# A minibinder against a Paenibacillus DUF1877 protein

The starting design is a 69-residue minibinder that lays its first β-strand against a DUF1877 domain-containing protein from Paenibacillus.

Target sequence: MGMTGQYLAVTSEVLQSIRSEEVSIHSLETGLDIDKSWQALHYVLCGTIADGEPPLGLIVPMSGSHYIGHLSDMDVFALSPTEVEEALSAVEKITAAELKEQYDFADLLEQGVYPVMEDEDPEAFFEYIYEHFTAIRDFYAKVTAEGKQILFYIF

Starting binder: DDDPNVRRWRFFRFIPVEDFGGMTAEEIFELYKDDPSMRAYRPPVVRIGQDGREYWLFEYRLPYREEDR

Structure prediction before any mutation:
């Protein structure tokens, strides 16, 4: 099983069907797949592997306050439309240079941040997580325009 | 923790507080600090889920597996 971070954009009606387990997340087409970048992005933005504080913690949401349960064999996190807007506002303000300032490859390696290994090229790994960071920004803009909620899970 | 033959990435789980009965964070940590597959590296902390339930945020290390890379 890959450990990839995945986002869905859902209406409140679809979310309720997922929470009641009438609909499996696996039956839905994913909205965005950020591959293995999820933990490194959360760590660079928030300084922790989980439970990052809003607004930056909403970009790769893995906090208790957004945890909606173990559904479809996955831990699932949800953002309201208002939280998606808050996250979009925050992510739009972050330049590549600003993200790079928080990027410390040696720290990622020392802290055991998935999937970092010592044989990675630090510059290539930054470009990898930054490409996904921009994909998240674009996805949140689309979801905001639709007035939907976001689900996040690791699959 | 720097076993040259094993590399460990940090992960987490949310576990309902009632799954551990009345155990404290320190008791849970002592139970799992030497677990071979879910090695706790600090005591868990309580978080309130969106459903209003209490969960242990349990942080652990997994052994490195090439297939996970």
């Amino acid at each position: 099983m890959g450990m990839t971070g995945q986002y869905l954009a859902v209406t409140s009606e679809v979310l309720q069907s997922i929470r009641s387990e009438e609909v499996s997340i696996h039956s839905l087409e994913t909205g965005l797949d950020i591959d293995k970048s999820w933990q490194a992005l959360h760590y660079v933005l928030c300084g922790t592997i989980a439970d990052g504080e809003p607004p930056l913690g909403l970009i790769v949401p893995m906090s208790g306050s957004h945890y909606i349960g173990h559904l479809s064999d996955m831990d699932v996190f949800a953002l309201s439309p208002t939280e998606v807007e808050e996250a979009l506002s925050a992510v739009e303000k972050i330049t590549a240079a600003e993200l790079k300032e928080q990027y410390d490859f040696a720290d990622l390696l020392e802290q055991g941040v998935y999937p970092v290994m010592e044989d990675e090229d630090p510059e290539a790994f930054f470009e990898y997580i930054y490409e996904h960071f921009t994909a998240i920004r674009d996805f949140y803009a689309k979801v905001t325009a639709e007035g939907k909620q976001i689900l996040f899970y690791i699959f | 923790d720097d076993d040259p033959n094993v590399r460990r990435w940090r992960f987490f789980r949310f576990i309902p507080v009632e799954d551990f009965g009345g155990m404290t964070a320190e008791e849970i940590f002592e139970l799992y600090k030497d677990d071979p597959s879910m090695r706790a590296y600090r005591p868990p902390v309580v978080r309130i889920g969106q459903d209003g339930r209490e969960y242990w945020l349990f942080e652990y290390r997994l052994p490195y597996r090439e297939e996970d890379r």

Along that strand, Trp9 and Arg10 meet the target's Gly112–Met117 loop, Phe11 reaches the target's Trp38, and Phe12 and Phe14 lie by the target's Phe77. The binder's Arg47, Gln50 and C-terminal tail add polar contacts. All structures and effects on binding described here are computed predictions, not measurements.

## The first strand

The first mutant combines Trp9Gln, Phe11Tyr and Ile48Tyr, and is expected to hurt binding. Gln9 still hydrogen-bonds to the target loop's backbone but gives up the indole's contact with target Met117. Tyr11 loses target Trp38, while position 48 stays peripheral. Reduced nonpolar packing is a plausible cause, though no single mutation can be blamed. The starting design remains the current lead.

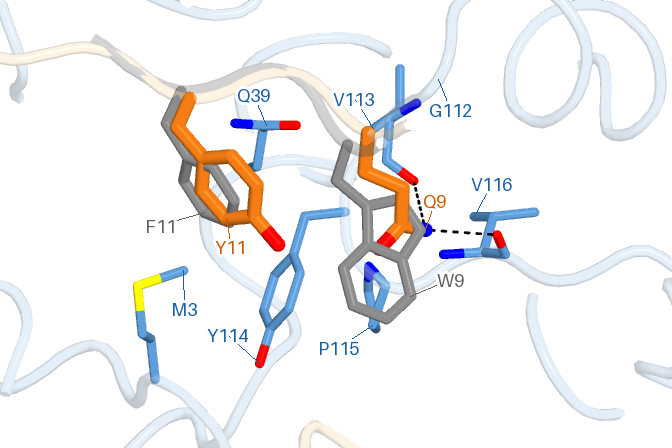
Trp9Gln and Phe11Tyr near target Met3, Tyr114 and Val116, with old side chains gray, new ones orange and target residues blue. Dashes in these pictures mark polar contacts in a single prediction; the discussion ignores those that don't recur across predictions.

Together, Arg8Gln, Arg10Lys and Phe14Lys are expected to hurt severely. This mutant cannot be placed reliably on the target, so its contacts are unknown. In the current lead, Phe14 rests against the target's Ser63, Gly64, Tyr67 and Phe77, and a charged lysine may suit that partly aromatic surface poorly.

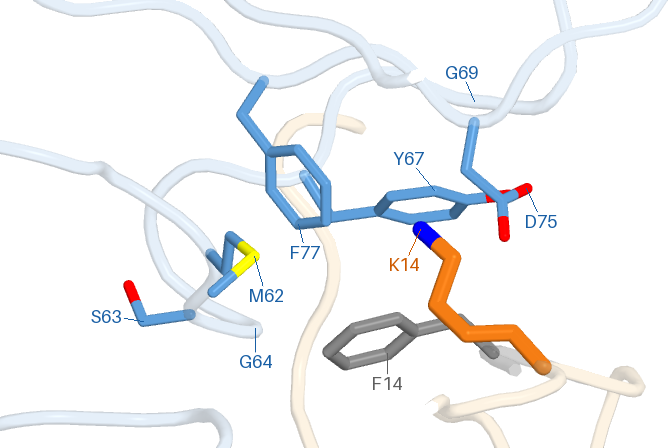
Phe14Lys, with the mutant superimposed on the earlier pose, near target Gly64, Tyr67 and Phe77.

Trp9Arg, made alone, is expected to hurt a great deal. The tryptophan covers the target's Gly112, Tyr114, Pro115 and Met117 and hydrogen-bonds to the backbone of its Val116. Arginine keeps only the Tyr114 contact, and new contacts from the binder's tail do not compensate. This loop appears to need a broad ring as well as a hydrogen-bond donor.

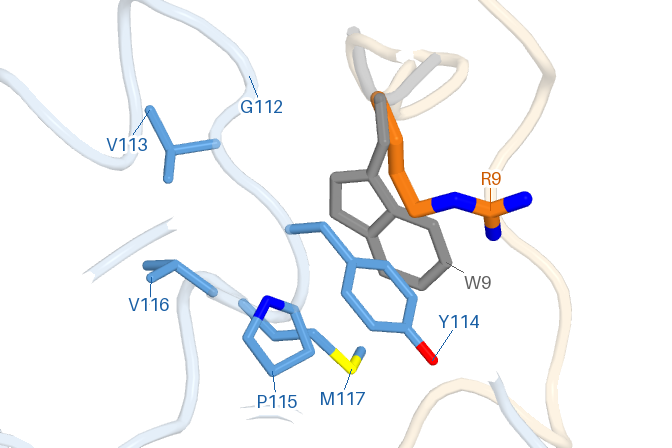
Trp9Arg against the target loop from Gly112 to Met117.

## The second strand and its adjoining loop

Pairing Arg47Tyr with Gln50Ile is expected to hurt badly. Tyr47 replaces a salt bridge to the target's Asp51 with a hydrogen bond. Ile50 lies against the target's His66 and Ile68 but loses hydrogen bonds to its Arg19 and its Tyr67 backbone. Either loss of polar pairing could explain the result.

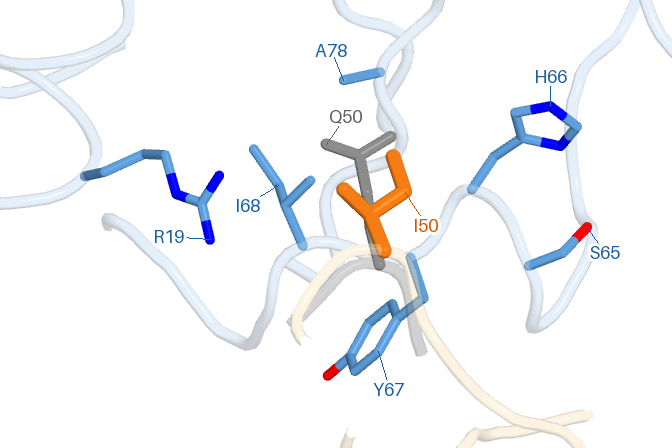
Gln50Ile beside target Arg19, His66, Tyr67 and Ile68.

## The first strand and nearby loops

Arg10Glu with Tyr41Pro is expected to make little difference, and neither is kept. Despite the charge reversal, Glu10 retains its main-chain hydrogen bonds to the target's Gln39 and Gly112, though it lets go of target Gln111. Position 10 therefore seems to work largely through its backbone. Tyr41 only grazes target Ile49, so little is lost there.

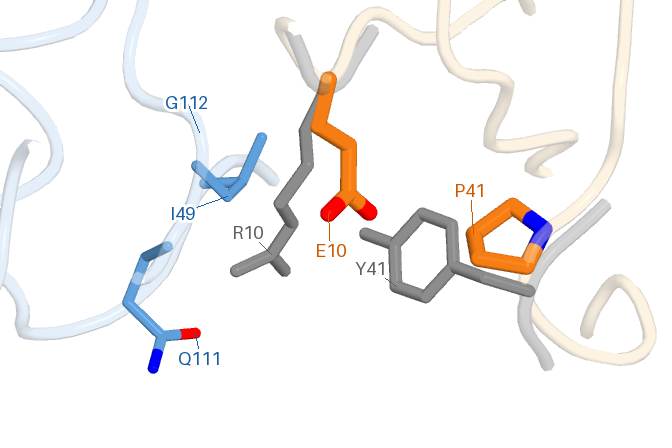
Arg10Glu and Tyr41Pro with target Ile49, Gln111 and Gly112.

The mutant carrying Arg7Pro and Phe11Met is expected to help, and becomes the current lead. Pro7 still touches the target's Met117 but forfeits a salt bridge to its Glu118. Met11 meets the same target residues as phenylalanine: Met3, Trp38 and Tyr114. A flexible thioether may fit among them more comfortably, but the tail also gains backbone hydrogen bonds to target Gly2 and Lys36, and the two mutations' contributions cannot be separated.

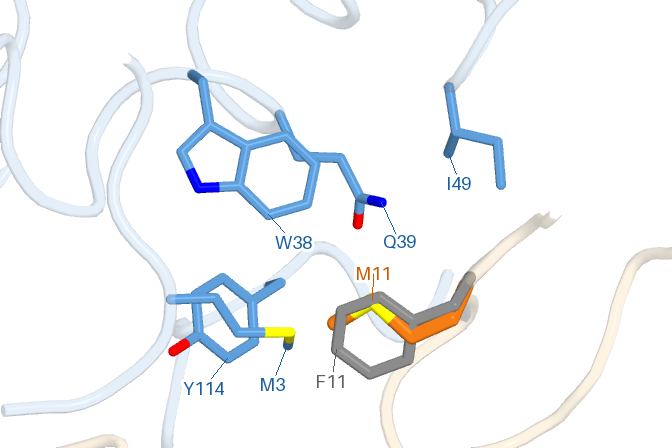
Phe11Met among target Met3, Trp38 and Tyr114.

## The tail and the strand contacts

Tyr64Pro and Arg69Tyr leave expected binding about the same and are not carried forward. Position 64 leaves the target's Met117, and position 69 loses both a backbone hydrogen bond to target Lys36 and a salt bridge to target Asp119. These contacts apparently contribute little, as is common near a flexible terminus.

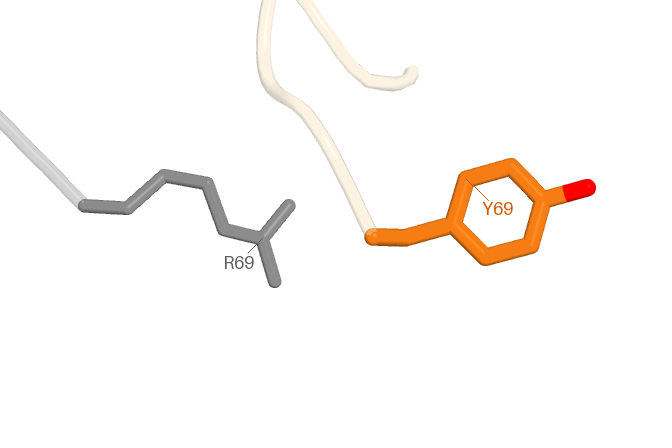
Arg69Tyr, with the old binder superimposed on the new pose and no target residue close enough to draw.

Combining Met11Tyr, Phe14Tyr and Arg47Pro is expected to hurt greatly. Tyr11 keeps the target's Met3 but loses its Trp38 and Tyr114. Tyr14 preserves the ring packing and adds hydrogen bonds to the target backbone at Met62 and Gly64. Pro47 removes the salt bridge to target Asp51 and, lacking an amide hydrogen, is a poor strand residue. Positions 11 and 47 seem the likelier causes.

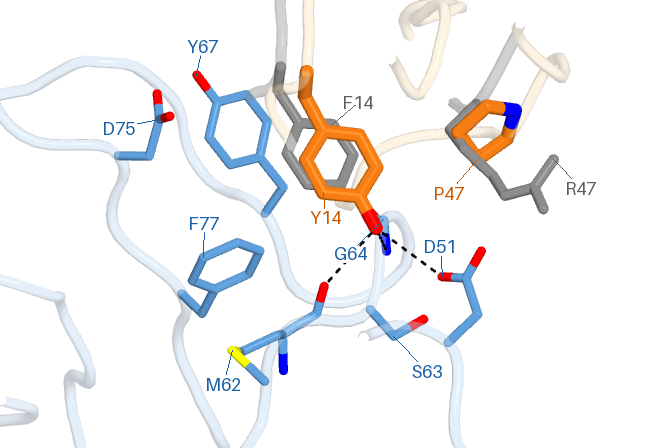
Phe14Tyr and Arg47Pro with target Asp51, Met62, Gly64, Tyr67 and Phe77.

With Tyr64His and Arg69Asp, no real change is expected, and the current lead stands. His64 only brushes the target's Met117. Asp69 forms a salt bridge with target Lys36, whereas arginine pairs with target Asp119. Having both charges within reach may let the tail accept either sign.

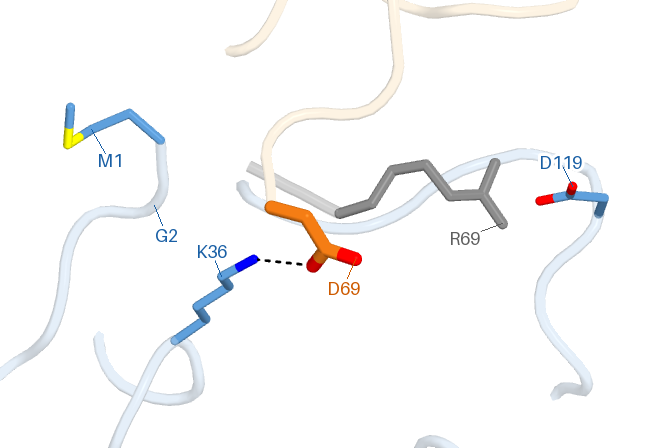
Arg69Asp near target Lys36 and Asp119.

Trp9Tyr plus Phe12Lys is expected to hurt. The smaller ring at position 9 stays on the target's Tyr114 and Pro115 but misses its Met117, and the hydrogen bond shifts along the target backbone from Val116 to Pro115. Lys12 leaves target Met62 and pairs with target Asp51, which loses its salt bridge to binder Arg47. The lysine may thus sacrifice packing merely to replace an existing ion pair.

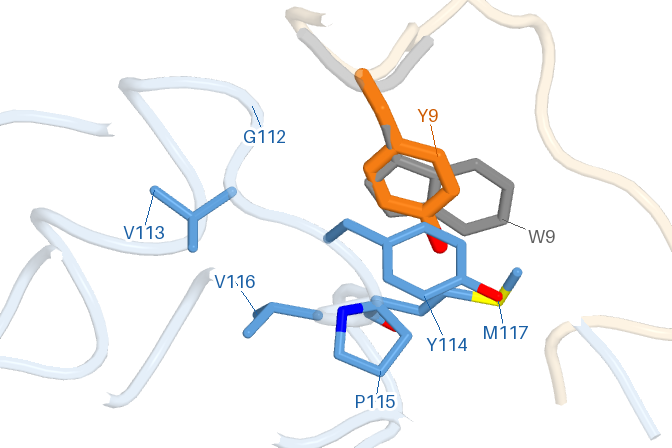
Trp9Tyr against target Tyr114, Pro115, Val116 and Met117.

## The third strand and the loop before it

Glu59Gln is expected to be roughly neutral and is not retained. The glutamate has no consistent partner on the target, and glutamine only skims target Ile49, so charge here seems unimportant.

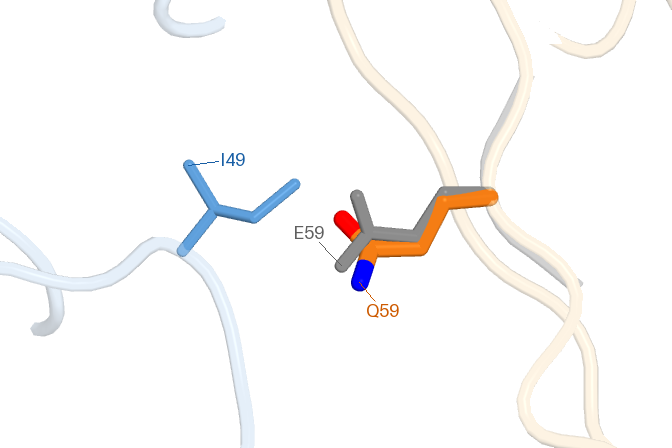
Glu59Gln beside target Ile49.

A mutant with Phe14Leu, Gln50Val and Arg69Gln is expected to hurt binding. Leu14 holds the target's Tyr67 and Phe77 but loses its Gly64. Val50 keeps the main-chain hydrogen bond with target Tyr67 and adds packing nearby, while Gln69 drops the salt bridge to target Asp119. Since position 69 tolerates other replacements, the cost probably comes from losing the ring at 14, the amide at 50, or both.

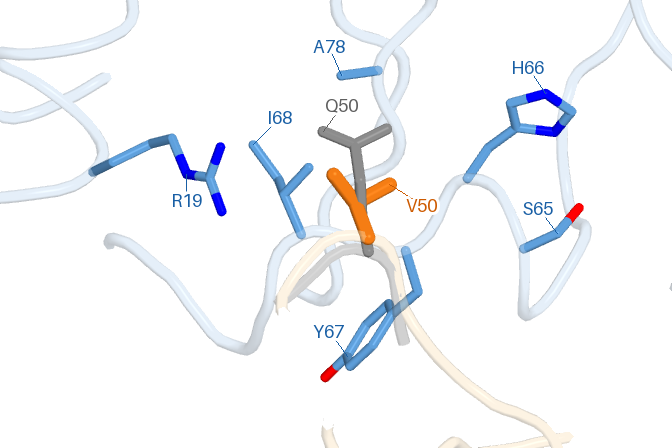
Gln50Val near target Arg19, His66, Tyr67 and Ile68.

Met11Leu, Gln50Asn and Tyr55Arg are expected to hurt when made together. Branched Leu11 touches the target's Met3 but not its Trp38 or Tyr114, suggesting that hydrophobicity alone is insufficient. Asn50 moves its backbone hydrogen bond from target Tyr67 to Ser65 and leaves target Ile68. Arg55 still lies against target Tyr67, which points toward the other two mutations.

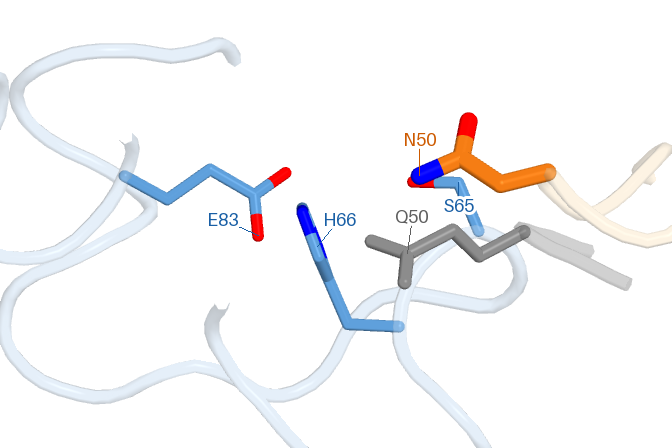
Gln50Asn, with the old binder superimposed on the new pose, near target Ser65, His66 and Glu83.

## Around the rim of the interface

On its own, Arg8Tyr is expected to help, and it joins the current lead. Either side chain makes only glancing contact with the target's Gly112, so direct contacts do not explain the gain. Elsewhere, binder Leu57 regains target Asp51, and binder Tyr64 hydrogen-bonds to the backbone of target Val116. Tyrosine favors β-structure and may steady the first strand.

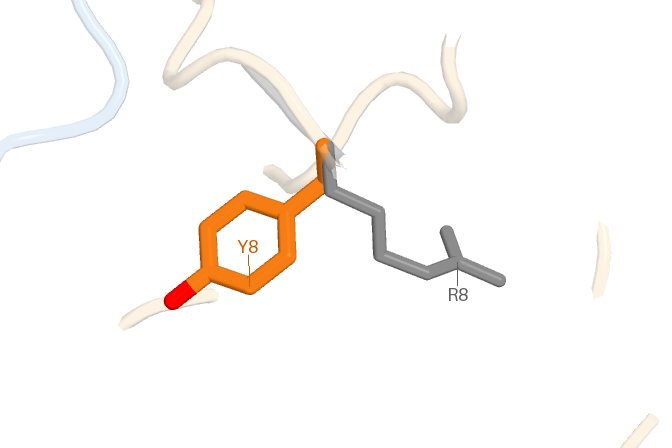
Arg8Tyr, with no target residue close enough to draw.

The combination of Pro7Arg, Leu31Arg and Arg47Lys is expected to help, and all three are carried forward. Arg7 restores the original salt bridge to the target's Glu118, Lys47 preserves the one to its Asp51, and Arg31, in the binder's helix, makes no lasting target contact. The restored ion pair is an attractive explanation, though it is not tested alone.

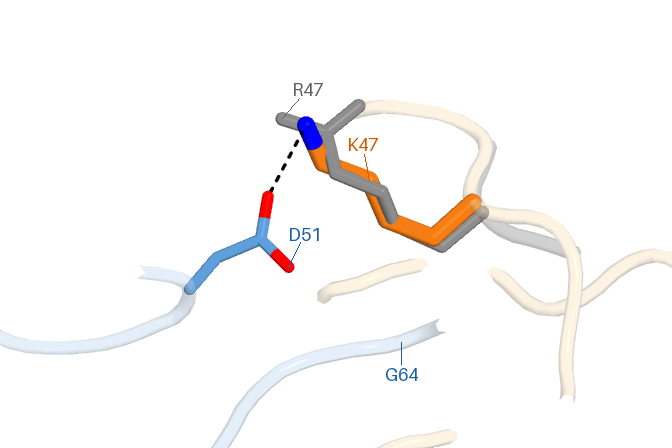
Arg47Lys beside target Asp51 and Gly64.

Glu67Ile is expected neither to help nor to hurt, and is left out. It trades a main-chain hydrogen bond with the target's Gly2 for packing against its Met1, apparently an even exchange.

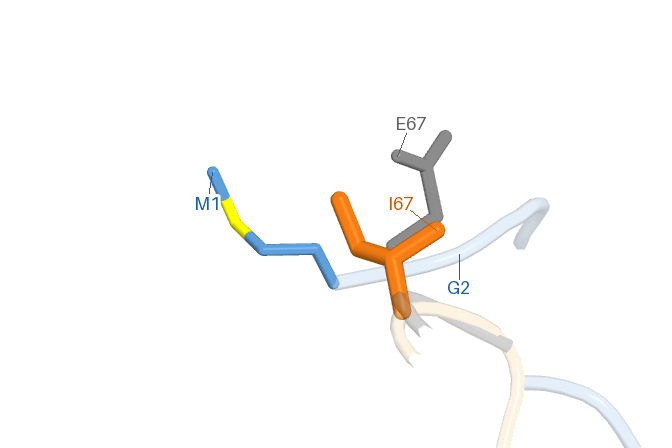
Glu67Ile next to target Met1 and Gly2.

## The whole interface

The best design overall differs from the start by Arg8Tyr, Phe11Met, Leu31Arg and Arg47Lys. Together these are expected to help binding greatly, and the interface is modelled with confidence.

Final binder: DDDPNVRYWRMFRFIPVEDFGGMTAEEIFERYKDDPSMRAYRPPVVKIGQDGREYWLFEYRLPYREEDR

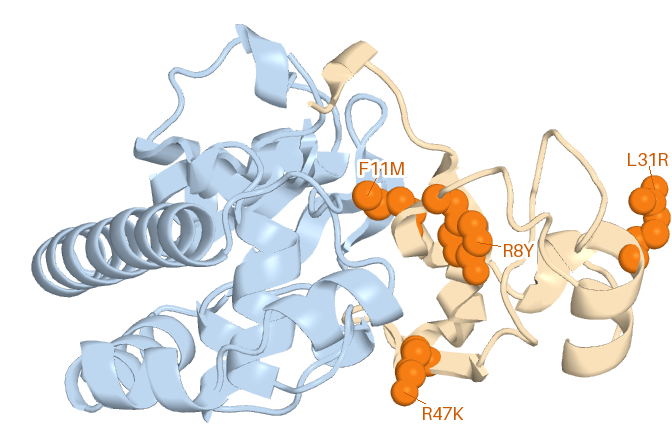
The final complex, with the target pale blue, the binder pale orange and side chains that differ from the start as orange spheres.

The predictions favor a binder strand that hydrogen-bonds to the target through the backbone of position 10 and presents well-fitted nonpolar side chains on either side. Trp9 has the clearest support, spanning the target's Gly112–Met117 loop. Evidence from combined mutations favors methionine at 11 for the target's Met3, Trp38 and Tyr114, phenylalanine at 12 for its Ala50 and Met62, and phenylalanine at 14 for its Tyr67 and Phe77.

Around this core, they favor tyrosine at 8, a positive residue at 47 facing target Asp51, glutamine at 50 by target Arg19 and Tyr67, and possibly arginine at 7 facing target Glu118. Binder positions 59, 64, 67 and 69 appear tolerant. The changes to avoid are replacing Trp9 and, less certainly, placing tyrosine or leucine at 11, lysine at 12 or 14, an uncharged residue at 47, or a shorter or branched side chain at 50.